# An antibody Fv against a conserved protein from Sulfolobus acidocaldarius

The binder covered a largely helical surface of the target, a conserved protein from Sulfolobus acidocaldarius. Stretches from the two ends of the target chain formed this surface, mixing aliphatic and aromatic side chains with a few charges. All structures and binding outcomes described here came from computational prediction, with nothing measured.

Target sequence: MSIDKDFLLIQDMILAKTSIEKALLHVNSRNEKTVYSWVQRELSGFFRKYSKNKDLANDIIKIQECISKEDYICLKQQLLSTKKKIEDQIDLLYKSMYRRAS

Starting Fv, heavy chain (HC) then light chain (LC): VH: EVQLVQSGAEVKKPGESLKISCKGSGYSLTDYFIGWVRQMPGEGLEWLGIILFGTGETKYSPSFQGQVTISVDKSINTAYLHWSSLKASDTAMYFCARDIGYPLFPSSSKDWKAPWGQGTLVTVSS VL: EIQMTQSPSTLSASVGDRVTITCRASQSVVDQLAWYQQKPGKAPKLLIYKTSTLQSGVPSRFSASGSGTEFTLTISGLQPDDFATYYCQQYFSLPRAFGQGTKVEIK

Predicted starting complex, target first:
């Protein structure tokens, strides 16, 4: 695999992570009555793009459930968990590039 | 501490070949991307290309594609920038640096550094 | 490929001043933006990465912000040691790209 393809996958994961980070900014700055609509709008593209991704599909379902129930603590915890998973996937992409050398 | 130590200044004539080096000291470069940067006299920084040290896989700036070659010798922990035929317009300071994109940010909380070599001045004149 | 544009090219300021340098990207680099300081005859030194994260050992008078295509570096309380040229660099995509640099001159 060329480093061009590797970096395209990494860019994709950076975009996914940034969507989650922007949603967390809404969680930390909006009032409880409006936060859910802000997060839903922010993540609409992320939900569409990754809903069939085997690693993220369950996380998306959980985020959507927290929004539907208007559960602030659930939403914040699930967004942080999803961010961590995406960070771990980025780390794995870099590690896979280095394993090609061994 | 982690260092990148570059080879010394070069004075060459047009048409000559040249290979300048960038040696890792303190740690193996195997798990890093090493980038090369040009700075022409009195001008800014220009990115030339990158190499994944462990595999030798490269990506060049389109502006420099075909003009230079980036390579590694893993046995001596060294990256290279190589010209097969120098031009007067190749006169510049050349830096190697660990690419900042790795780790992308940290999955680790450790203090992280992005070292640069001290630079190699290349002068090409008739 | 992504082009980076800095402004101003040169600025003059007095010790104690607040100065701001702007960097614009031709397309989004998300938060993958770094700032470097370079003094004459030396290699560049990383100041800030991921838009706003200070590298270890960098004085707190340096700060930065931005996202997407517009980024700023701010020096609050300019010191004599801050005379240098500053570069932004995107590291979102390959090829990488630097801004053309901003020379900060101390009056």
């Amino acid at each position: 695999m060329s480093i061009d393809k590797d970096f395209l996958l990494i860019q994709d994961m950076i975009l996914a992570k940034t969507s989650i980070e922007k949603a967390l900014l809404h969680v930390n700055s909006r009032n409880e009555k409006t936060v859910y609509s802000w997060v839903q709008r922010e993540l609409s593209g992320f939900f569409r793009k990754y809903s069939k991704n085997k690693d993220l599909a369950n996380d998306i379902i959980k985020i959507q459930e927290c929004i539907s129930k208007e559960d602030y603590i659930c939403l914040k915890q699930q967004l942080l968990s999803t961010k961590k998973k995406i960070e771990d996937q980025i780390d794995l992409l870099y590690k896979s590039m280095y394993r090609r050398a061994s | 501490e982690v260092q990148l130590v570059q080879s010394g200044a070069e004075v060459k004539k047009p048409g000559e070949s040249l290979k300048i080096s960038c040696k890792g000291s303190g740690y193996s470069l195997t798990d890093y991307f090493i980038g090369w940067v040009r700075q022409m006299p009195g001008e800014g920084l220009e990115w030339l290309g990158i190499i994944l040290f462990g595999t030798g896989e490269t990506k060049y700036s389109p502006s420099f594609q075909g003009q230079v070659t980036i390579s590694v010798d893993k046995s001596i922990n060294t990256a290279y920038l190589h010209w097969s035929s120098l031009k007067a317009s190749d006169t510049a300071m050349y830096f190697c640096a660990r690419d900042i994109g790795y780790p992308l940010f940290p999955s680790s909380s450790k203090d992280w550094k992005a070292p640069w070599g001290q630079g190699t001045l290349v002068t090409v004149s008739s | 490929e992504i082009q980076m544009t800095q402004s101003p090219s040169t600025l003059s300021a007095s010790v104690g001043d607040r100065v701001t340098i702007t960097c614009r990207a031709s397309q989004s680099v998300v938060d993958q933006l770094a700032w470097y300081q370079q003094k004459p005859g030396k290699a560049p030194k990383l100041l800030i990465y991921k838009t706003s994260t200070l590298q270890s050992g960098v004085p707190s008078r340096f700060s930065a912000s931005g996202s997407g295509t517009e980024f700023t570096l701010t020096i609050s309380g300019l010191q004599p040691d801050d005379f240098a040229t500053y570069y932004c660099q995107q590291y979102f995509s390959l090829p990488r790209a630097f801004g053309q640099g901003t020379k900060v001159e101390i009056k």

Numbering is sequential along each chain, and residues without an HC or LC label belong to the target. Initially, the HC loops covered Ile3, Asp4, Phe7 and the stretch from Ile90 to Ala101, while the LC loops met Phe7, Gln11, Ile14, Leu15 and Thr18. Each variant was compared with the template, the best design up to that point.

## 1. HC Gly54 and LC Val30

The outcome of HC Gly54 to Val with LC Val30 to Ile was a predicted loss of binding. In CDR-H2, valine packed on Tyr98 and Ala101, where glycine had only grazed Ala101, but HC Leu52 lost Tyr98. In CDR-L1, isoleucine kept Thr18 and traded Ile14 for Leu15. The added bulk may have displaced useful packing, and neither substitution was kept.

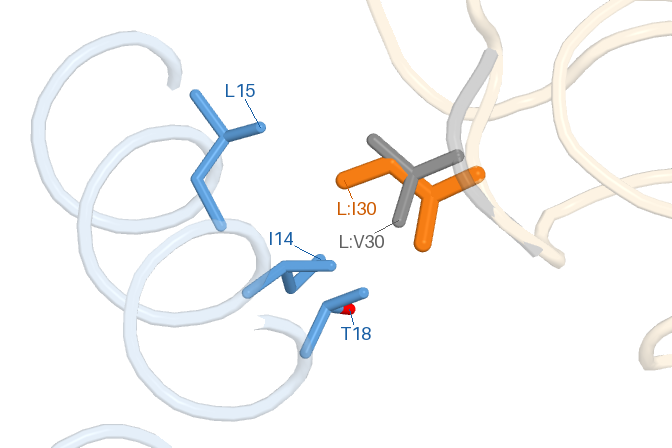
LC Val30 to Ile beside target Ile14, Leu15 and Thr18, with the old side chain gray, the new one orange and target residues blue. These views use one predicted model apiece and draw its polar contacts as dashes; some don't hold up in repeat predictions, and the text doesn't count them.

## 2. LC Val30 and LC Ser93

Against the template, LC Val30 to Ala with LC Ser93 to Gly won on predicted binding. Alanine only brushed Ile14 and Thr18, on which valine had packed, and glycine, like serine, scarcely reached Gln11. LC Leu94 gained Ile3, although HC Glu57 approached the like-charged Asp6. Smaller residues perhaps let the LC settle more comfortably. Both entered the template.

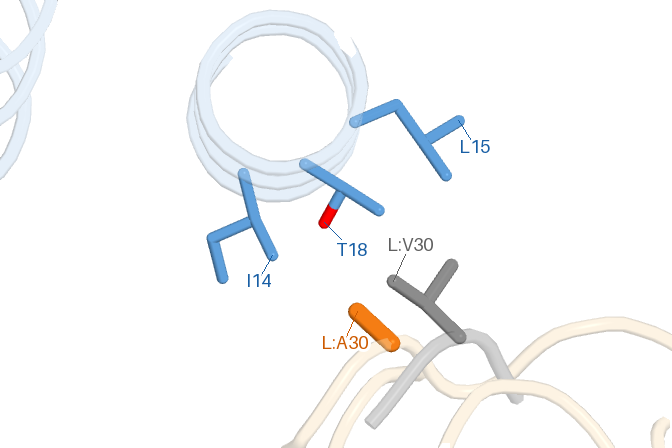
LC Val30 to Ala, with target Ile14, Leu15 and Thr18.

## 3. LC Ala30 and LC Phe92

With LC Ala30 to Leu and LC Phe92 to Asn, the modelled association seemed to deteriorate sharply, and no reliable pose emerged. In CDR-L3, LC Phe92 had covered Gln11, Ile14 and Leu15, with a backbone hydrogen bond to Gln11. Asparagine would offer that largely greasy patch little, and leucine might crowd Ile14 and Thr18. The pair was discarded.

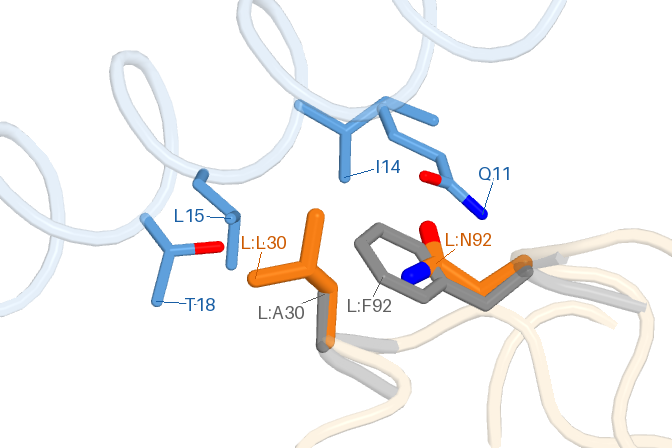
LC Phe92 to Asn and LC Ala30 to Leu, laid onto the earlier pose, with target Gln11, Ile14, Leu15 and Thr18.

## 4. HC Lys59 and LC Gln32

The variant with HC Lys59 to Asp and LC Gln32 to Ser was predicted to bind far less strongly, and it could not be placed with confidence. The lysine had packed on Ile3 and Asp4 and formed a salt bridge with the latter, so aspartate would turn attraction into repulsion. Serine was probably too short to replace the glutamine against Ile14. The template stood.

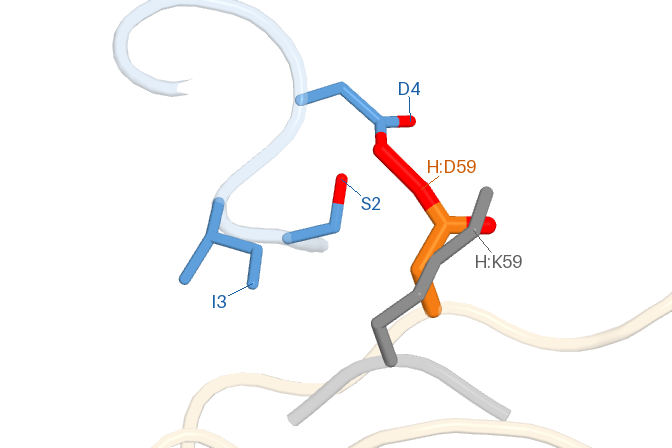
HC Lys59 to Asp, with target Ser2, Ile3 and Asp4.

## 5. HC Phe33 and HC Ile50

For predicted binding, HC Phe33 to Gln with HC Ile50 to Pro was very harmful, leaving no trustworthy pose. The CDR-H1 phenylalanine had sat against Ile3, Phe7 and Met97, a hydrophobic cluster ill suited to an amide. HC Ile50 had only skimmed Ile3, but proline could have distorted the strand leading into CDR-H2. Both were rejected.

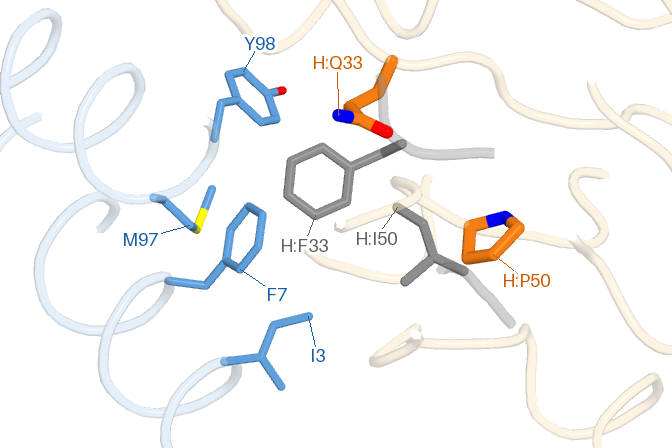
HC Phe33 to Gln and HC Ile50 to Pro, with target Ile3, Phe7, Met97 and Tyr98.

## 6. HC Gly54 and LC Leu94

The computed affinity of the variant with HC Gly54 to Pro and LC Leu94 to Asp came out far behind, with no dependable pose. The leucine had packed on Ile3 and Phe7, where burying a carboxylate should be costly. Proline might also have strained CDR-H2 beside Ala101. Neither was retained.

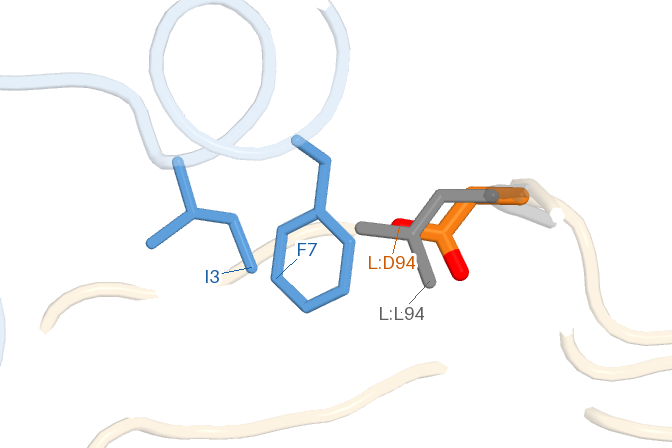
LC Leu94 to Asp, laid onto the earlier pose, with target Ile3 and Phe7.

## 7. HC Gly54 and LC Leu94

The outcome of HC Gly54 to Trp with LC Leu94 to Trp was a large predicted loss of binding, and the pose was again unresolved. Tryptophan preserved hydrophobic character opposite Ile3 and Phe7, so size was the likelier problem, either there or where glycine had lain beside Ala101. The template was unchanged.

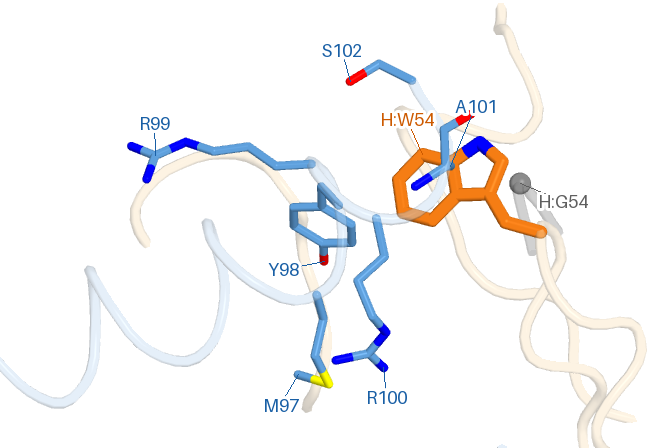
HC Gly54 to Trp, laid onto the earlier pose, with target residues Met97 through Ser102.

## 8. HC Leu104 and LC Phe92

HC Leu104 to Met with LC Phe92 to Leu beat the template on predicted binding. LC Leu92 still covered Gln11, Ile14 and Leu15, though the backbone hydrogen bond disappeared, suggesting that this patch needed no aromatic ring. In CDR-H3, neither residue at HC 104 held a steady contact, but neighboring HC Pro103 gained Tyr94. LC Leu94 let go of Ile3. Both substitutions were carried forward.

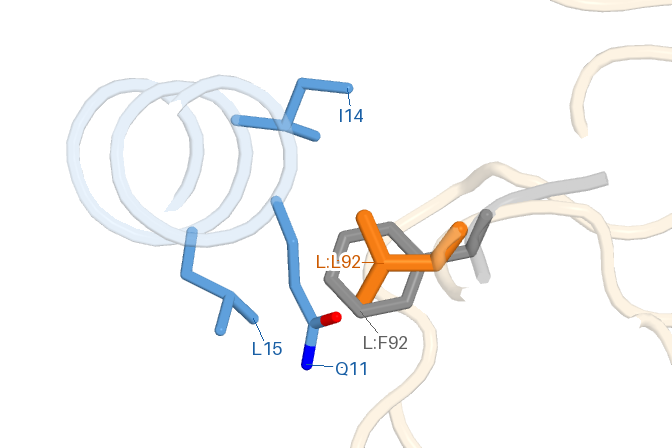
LC Phe92 to Leu, with target Gln11, Ile14 and Leu15.

## 9. HC Gly54 and LC Gly93

With HC Gly54 to Arg and LC Gly93 to Ile, the modelled association seemed to worsen greatly. Arginine packed on Tyr98 and hydrogen-bonded to its backbone, while isoleucine packed on Gln11. The glycines had made only glancing contacts, so these gains did not explain the result. Perhaps one loop needed the backbone freedom of glycine. Both glycines stayed.

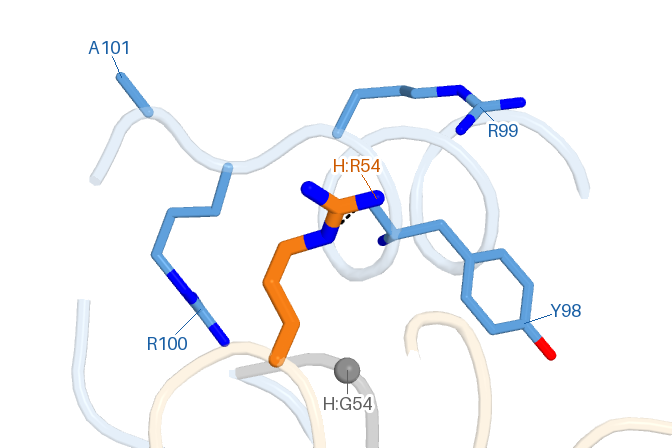
HC Gly54 to Arg, with target Tyr98, Arg99, Arg100 and Ala101.

## 10. HC Asp31 and HC Asp111

The variant with HC Asp31 to Ala and HC Asp111 to Gly was predicted to bind more strongly. In CDR-H1, alanine packed on Tyr98, which aspartate had only brushed in the template, and a methyl group plausibly suited the ring better than a charge. HC Leu52 exchanged Met97 for Ile3 and Ala101. HC 111, in CDR-H3, had no steady contact before or after, so any contribution was presumably indirect. This became the template.

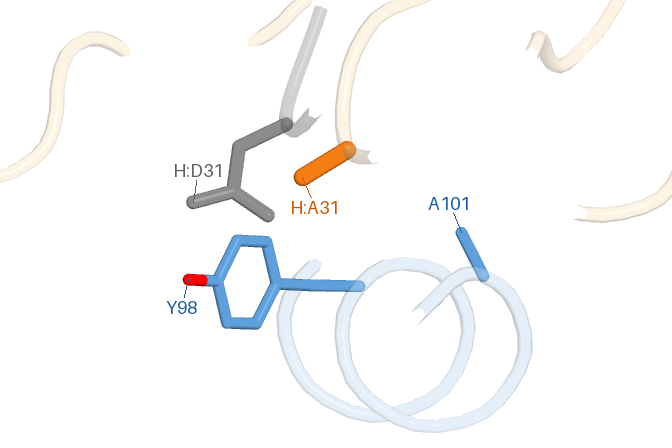
HC Asp31 to Ala, with target Tyr98 and Ala101.

## 11. HC Tyr102 and HC Met104

For predicted binding, HC Tyr102 to Ile with HC Met104 to Leu was essentially inconsequential. Isoleucine kept the tyrosine's packing on Tyr94 and added Phe7, while the restored leucine lightly touched Tyr94 and Tyr98. An aliphatic group apparently served about as well as a ring at this point in CDR-H3. The template was retained.

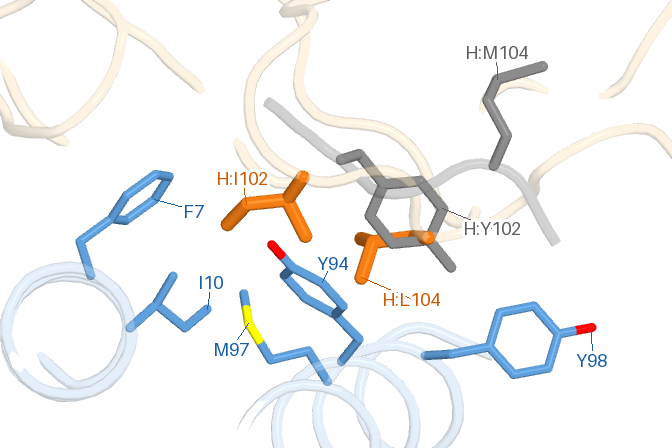
HC Tyr102 to Ile and HC Met104 to Leu, with target Phe7, Ile10, Tyr94, Met97 and Tyr98.

## 12. HC Phe33 and HC Tyr102

The computed affinity of the variant with HC Phe33 to Leu and HC Tyr102 to Ile came out about even. Leucine held Phe7 but gave up Ile3 and Met97, while isoleucine packed on Met97 in place of Tyr94. The two hydrophobic residues may have shared out the same surface differently. Neither was adopted.

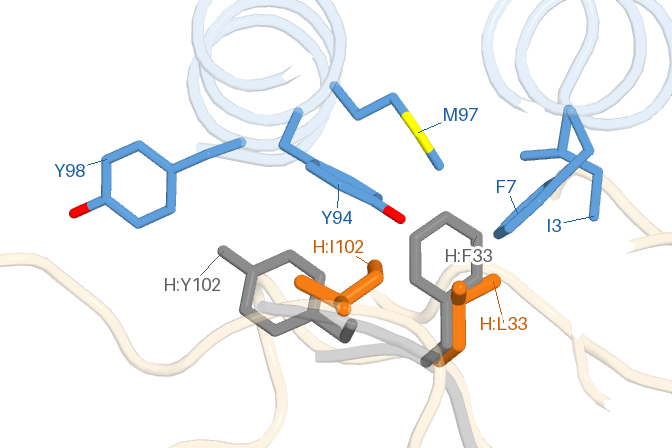
HC Phe33 to Leu and HC Tyr102 to Ile, with target Ile3, Phe7, Tyr94, Met97 and Tyr98.

## 13. HC Thr55 and HC Phe105

The outcome of HC Thr55 to Ser with HC Phe105 to Pro was a steep drop in predicted binding. Lacking threonine's methyl group, serine kept Ala101 but lost Arg100, and HC Leu52 shifted from Ile3 to Met97. Proline lost the phenylalanine's faint contact with Asp91. These changes seemed small for such a drop, so proline may have reshaped CDR-H3. The pair was set aside.

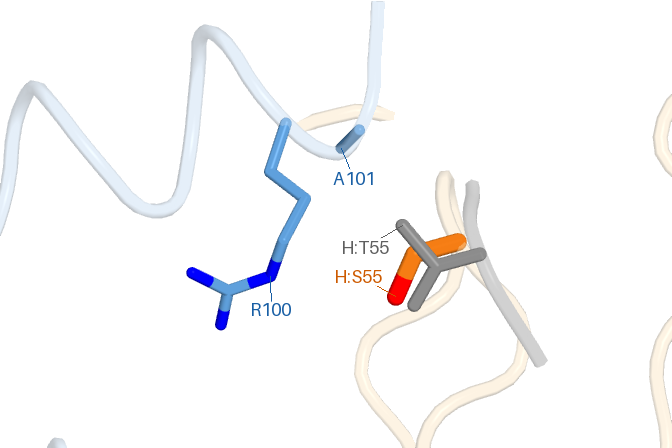
HC Thr55 to Ser, with target Arg100 and Ala101.

## 14. HC Leu52 and HC Glu57

Against the template, HC Leu52 to Thr with HC Glu57 to Trp lost on predicted binding. Threonine kept Ala101 but not Ile3. Tryptophan spread over Ile3, Asp4 and Phe7, sacrificing the salt bridge to Arg100. HC Thr55 lost Arg100, and HC Lys59 no longer packed on Ile3 or Asp4. New contacts elsewhere with Tyr98 and Ala101, including a backbone hydrogen bond from HC Gly54, apparently could not compensate. Both were dropped.

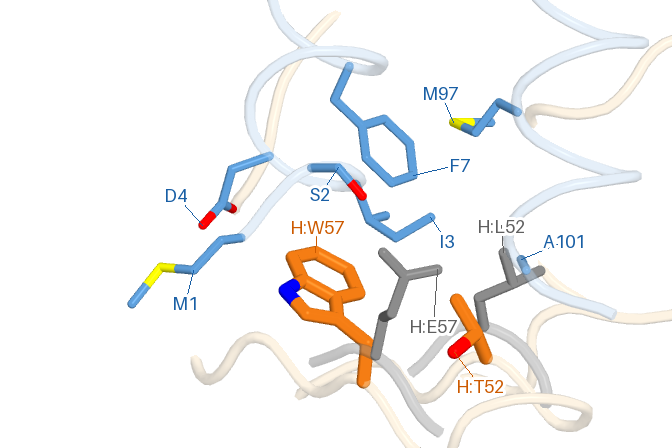
HC Glu57 to Trp and HC Leu52 to Thr, with target Ile3, Asp4, Phe7, Met97 and Ala101.

## 15. LC Gln32 and LC Leu92

With LC Gln32 to Phe and LC Leu92 back to Phe, the modelled association seemed to deteriorate badly. Each ring met the same residues as its predecessor, Ile14 for LC 32 and Gln11, Ile14 and Leu15 for LC 92, but HC Leu52 and HC Lys59 both lost Ile3. Earlier templates had accommodated LC Phe92, so two rings crowding Ile14 may have tilted the Fv. The template held.

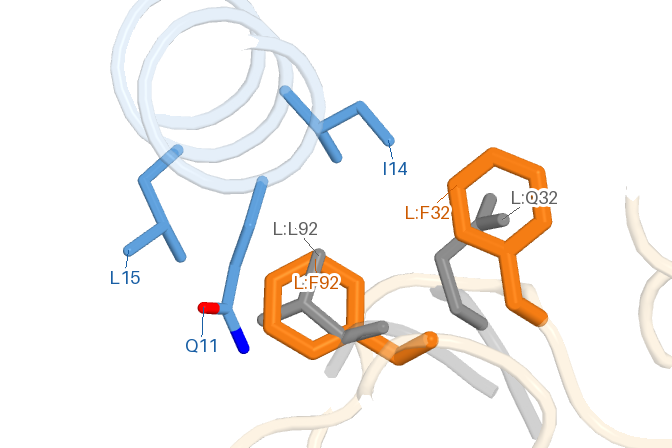
LC Leu92 to Phe and LC Gln32 to Phe, with target Gln11, Ile14 and Leu15.

## 16. HC Glu57 and LC Gly93

The variant with HC Glu57 to Tyr and LC Gly93 to Tyr was predicted to bind less strongly. HC Tyr57 packed on Ile3, Asp4 and Phe7 and hydrogen-bonded to Asp4. LC Tyr93 packed on Gln11, and LC Leu92 made a backbone hydrogen bond there. However, Arg100 lost both its salt bridge and its contact with HC Thr55, as in variant 14, which may have outweighed these gains. Ile3 gained HC Thr55 but lost HC Phe33 and HC Lys59. Neither tyrosine was kept.

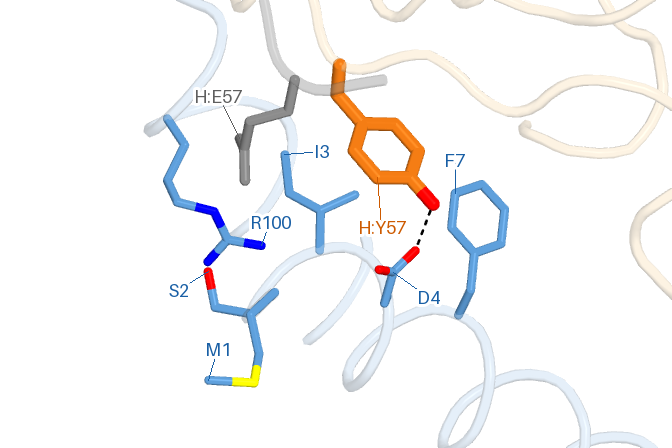
HC Glu57 to Tyr, with target Ile3, Asp4, Phe7 and Arg100.

## 17. HC Thr58 and HC Tyr102

For predicted binding, HC Thr58 to Leu with HC Tyr102 to Leu made no real difference. In CDR-H2, leucine only skimmed Ile3, as threonine had, and HC Leu52 lost that residue. HC Leu102 preserved the packing on Tyr94, again suggesting that an aliphatic side chain sufficed. The template remained in place.

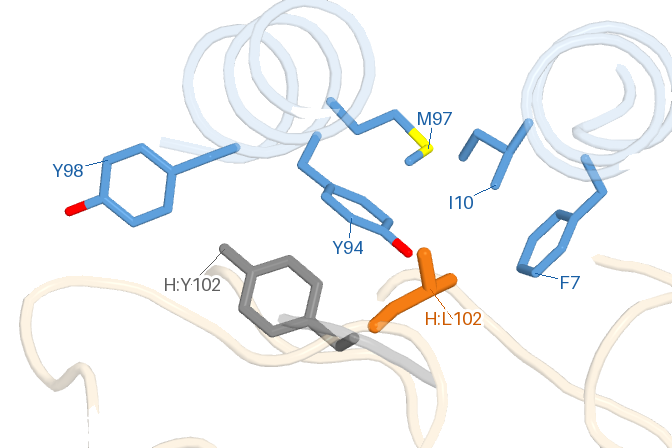
HC Tyr102 to Leu, with target Phe7, Ile10, Tyr94, Met97 and Tyr98.

## What the target asked of a binder

Variant 10 was the best overall, with a confidently modelled interface and far better predicted binding than the start. It carried HC Ala31, Met104 and Gly111, and LC Ala30, Leu92 and Gly93.

Final sequence: VH: EVQLVQSGAEVKKPGESLKISCKGSGYSLTAYFIGWVRQMPGEGLEWLGIILFGTGETKYSPSFQGQVTISVDKSINTAYLHWSSLKASDTAMYFCARDIGYPMFPSSSKGWKAPWGQGTLVTVSS VL: EIQMTQSPSTLSASVGDRVTITCRASQSVADQLAWYQQKPGKAPKLLIYKTSTLQSGVPSRFSASGSGTEFTLTISGLQPDDFATYYCQQYLGLPRAFGQGTKVEIK

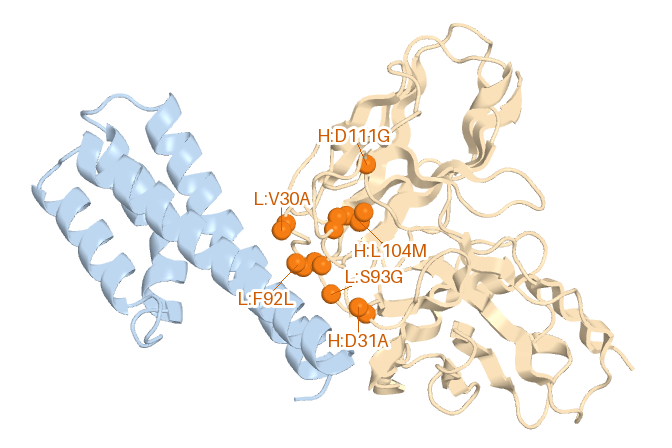
The final complex, with the target pale blue, the binder pale orange and side chains that differ from the start as orange spheres.

Because substitutions came in pairs, preferences at single positions remained inferences. The predictions favored hydrophobic cover of Ile3, Phe7 and Met97, supplied by HC Phe33, Ile50 and Leu52 and LC Leu94, with LC Arg96 also against Phe7. They favored leucine at LC 92 over Ile14 and Leu15, with LC Gln32 alongside, and alanine at HC 31 against Tyr98. Tyr94 took a backbone hydrogen bond from HC Gly101 and packing from HC Pro103 and HC 102, where tyrosine, isoleucine and leucine all seemed acceptable.

The predictions also favored keeping two salt bridges, HC Lys59 with Asp4 and HC Glu57 with Arg100, with HC Thr55 packed on the arginine. Small residues were preferred at HC 54, LC 30 and LC 93, even where larger ones made more contact. The features to avoid were polar or charged replacements for the hydrophobic anchors, new prolines in or beside the HC loops, paired rings at Ile14, and extra packing bought at the cost of a salt bridge.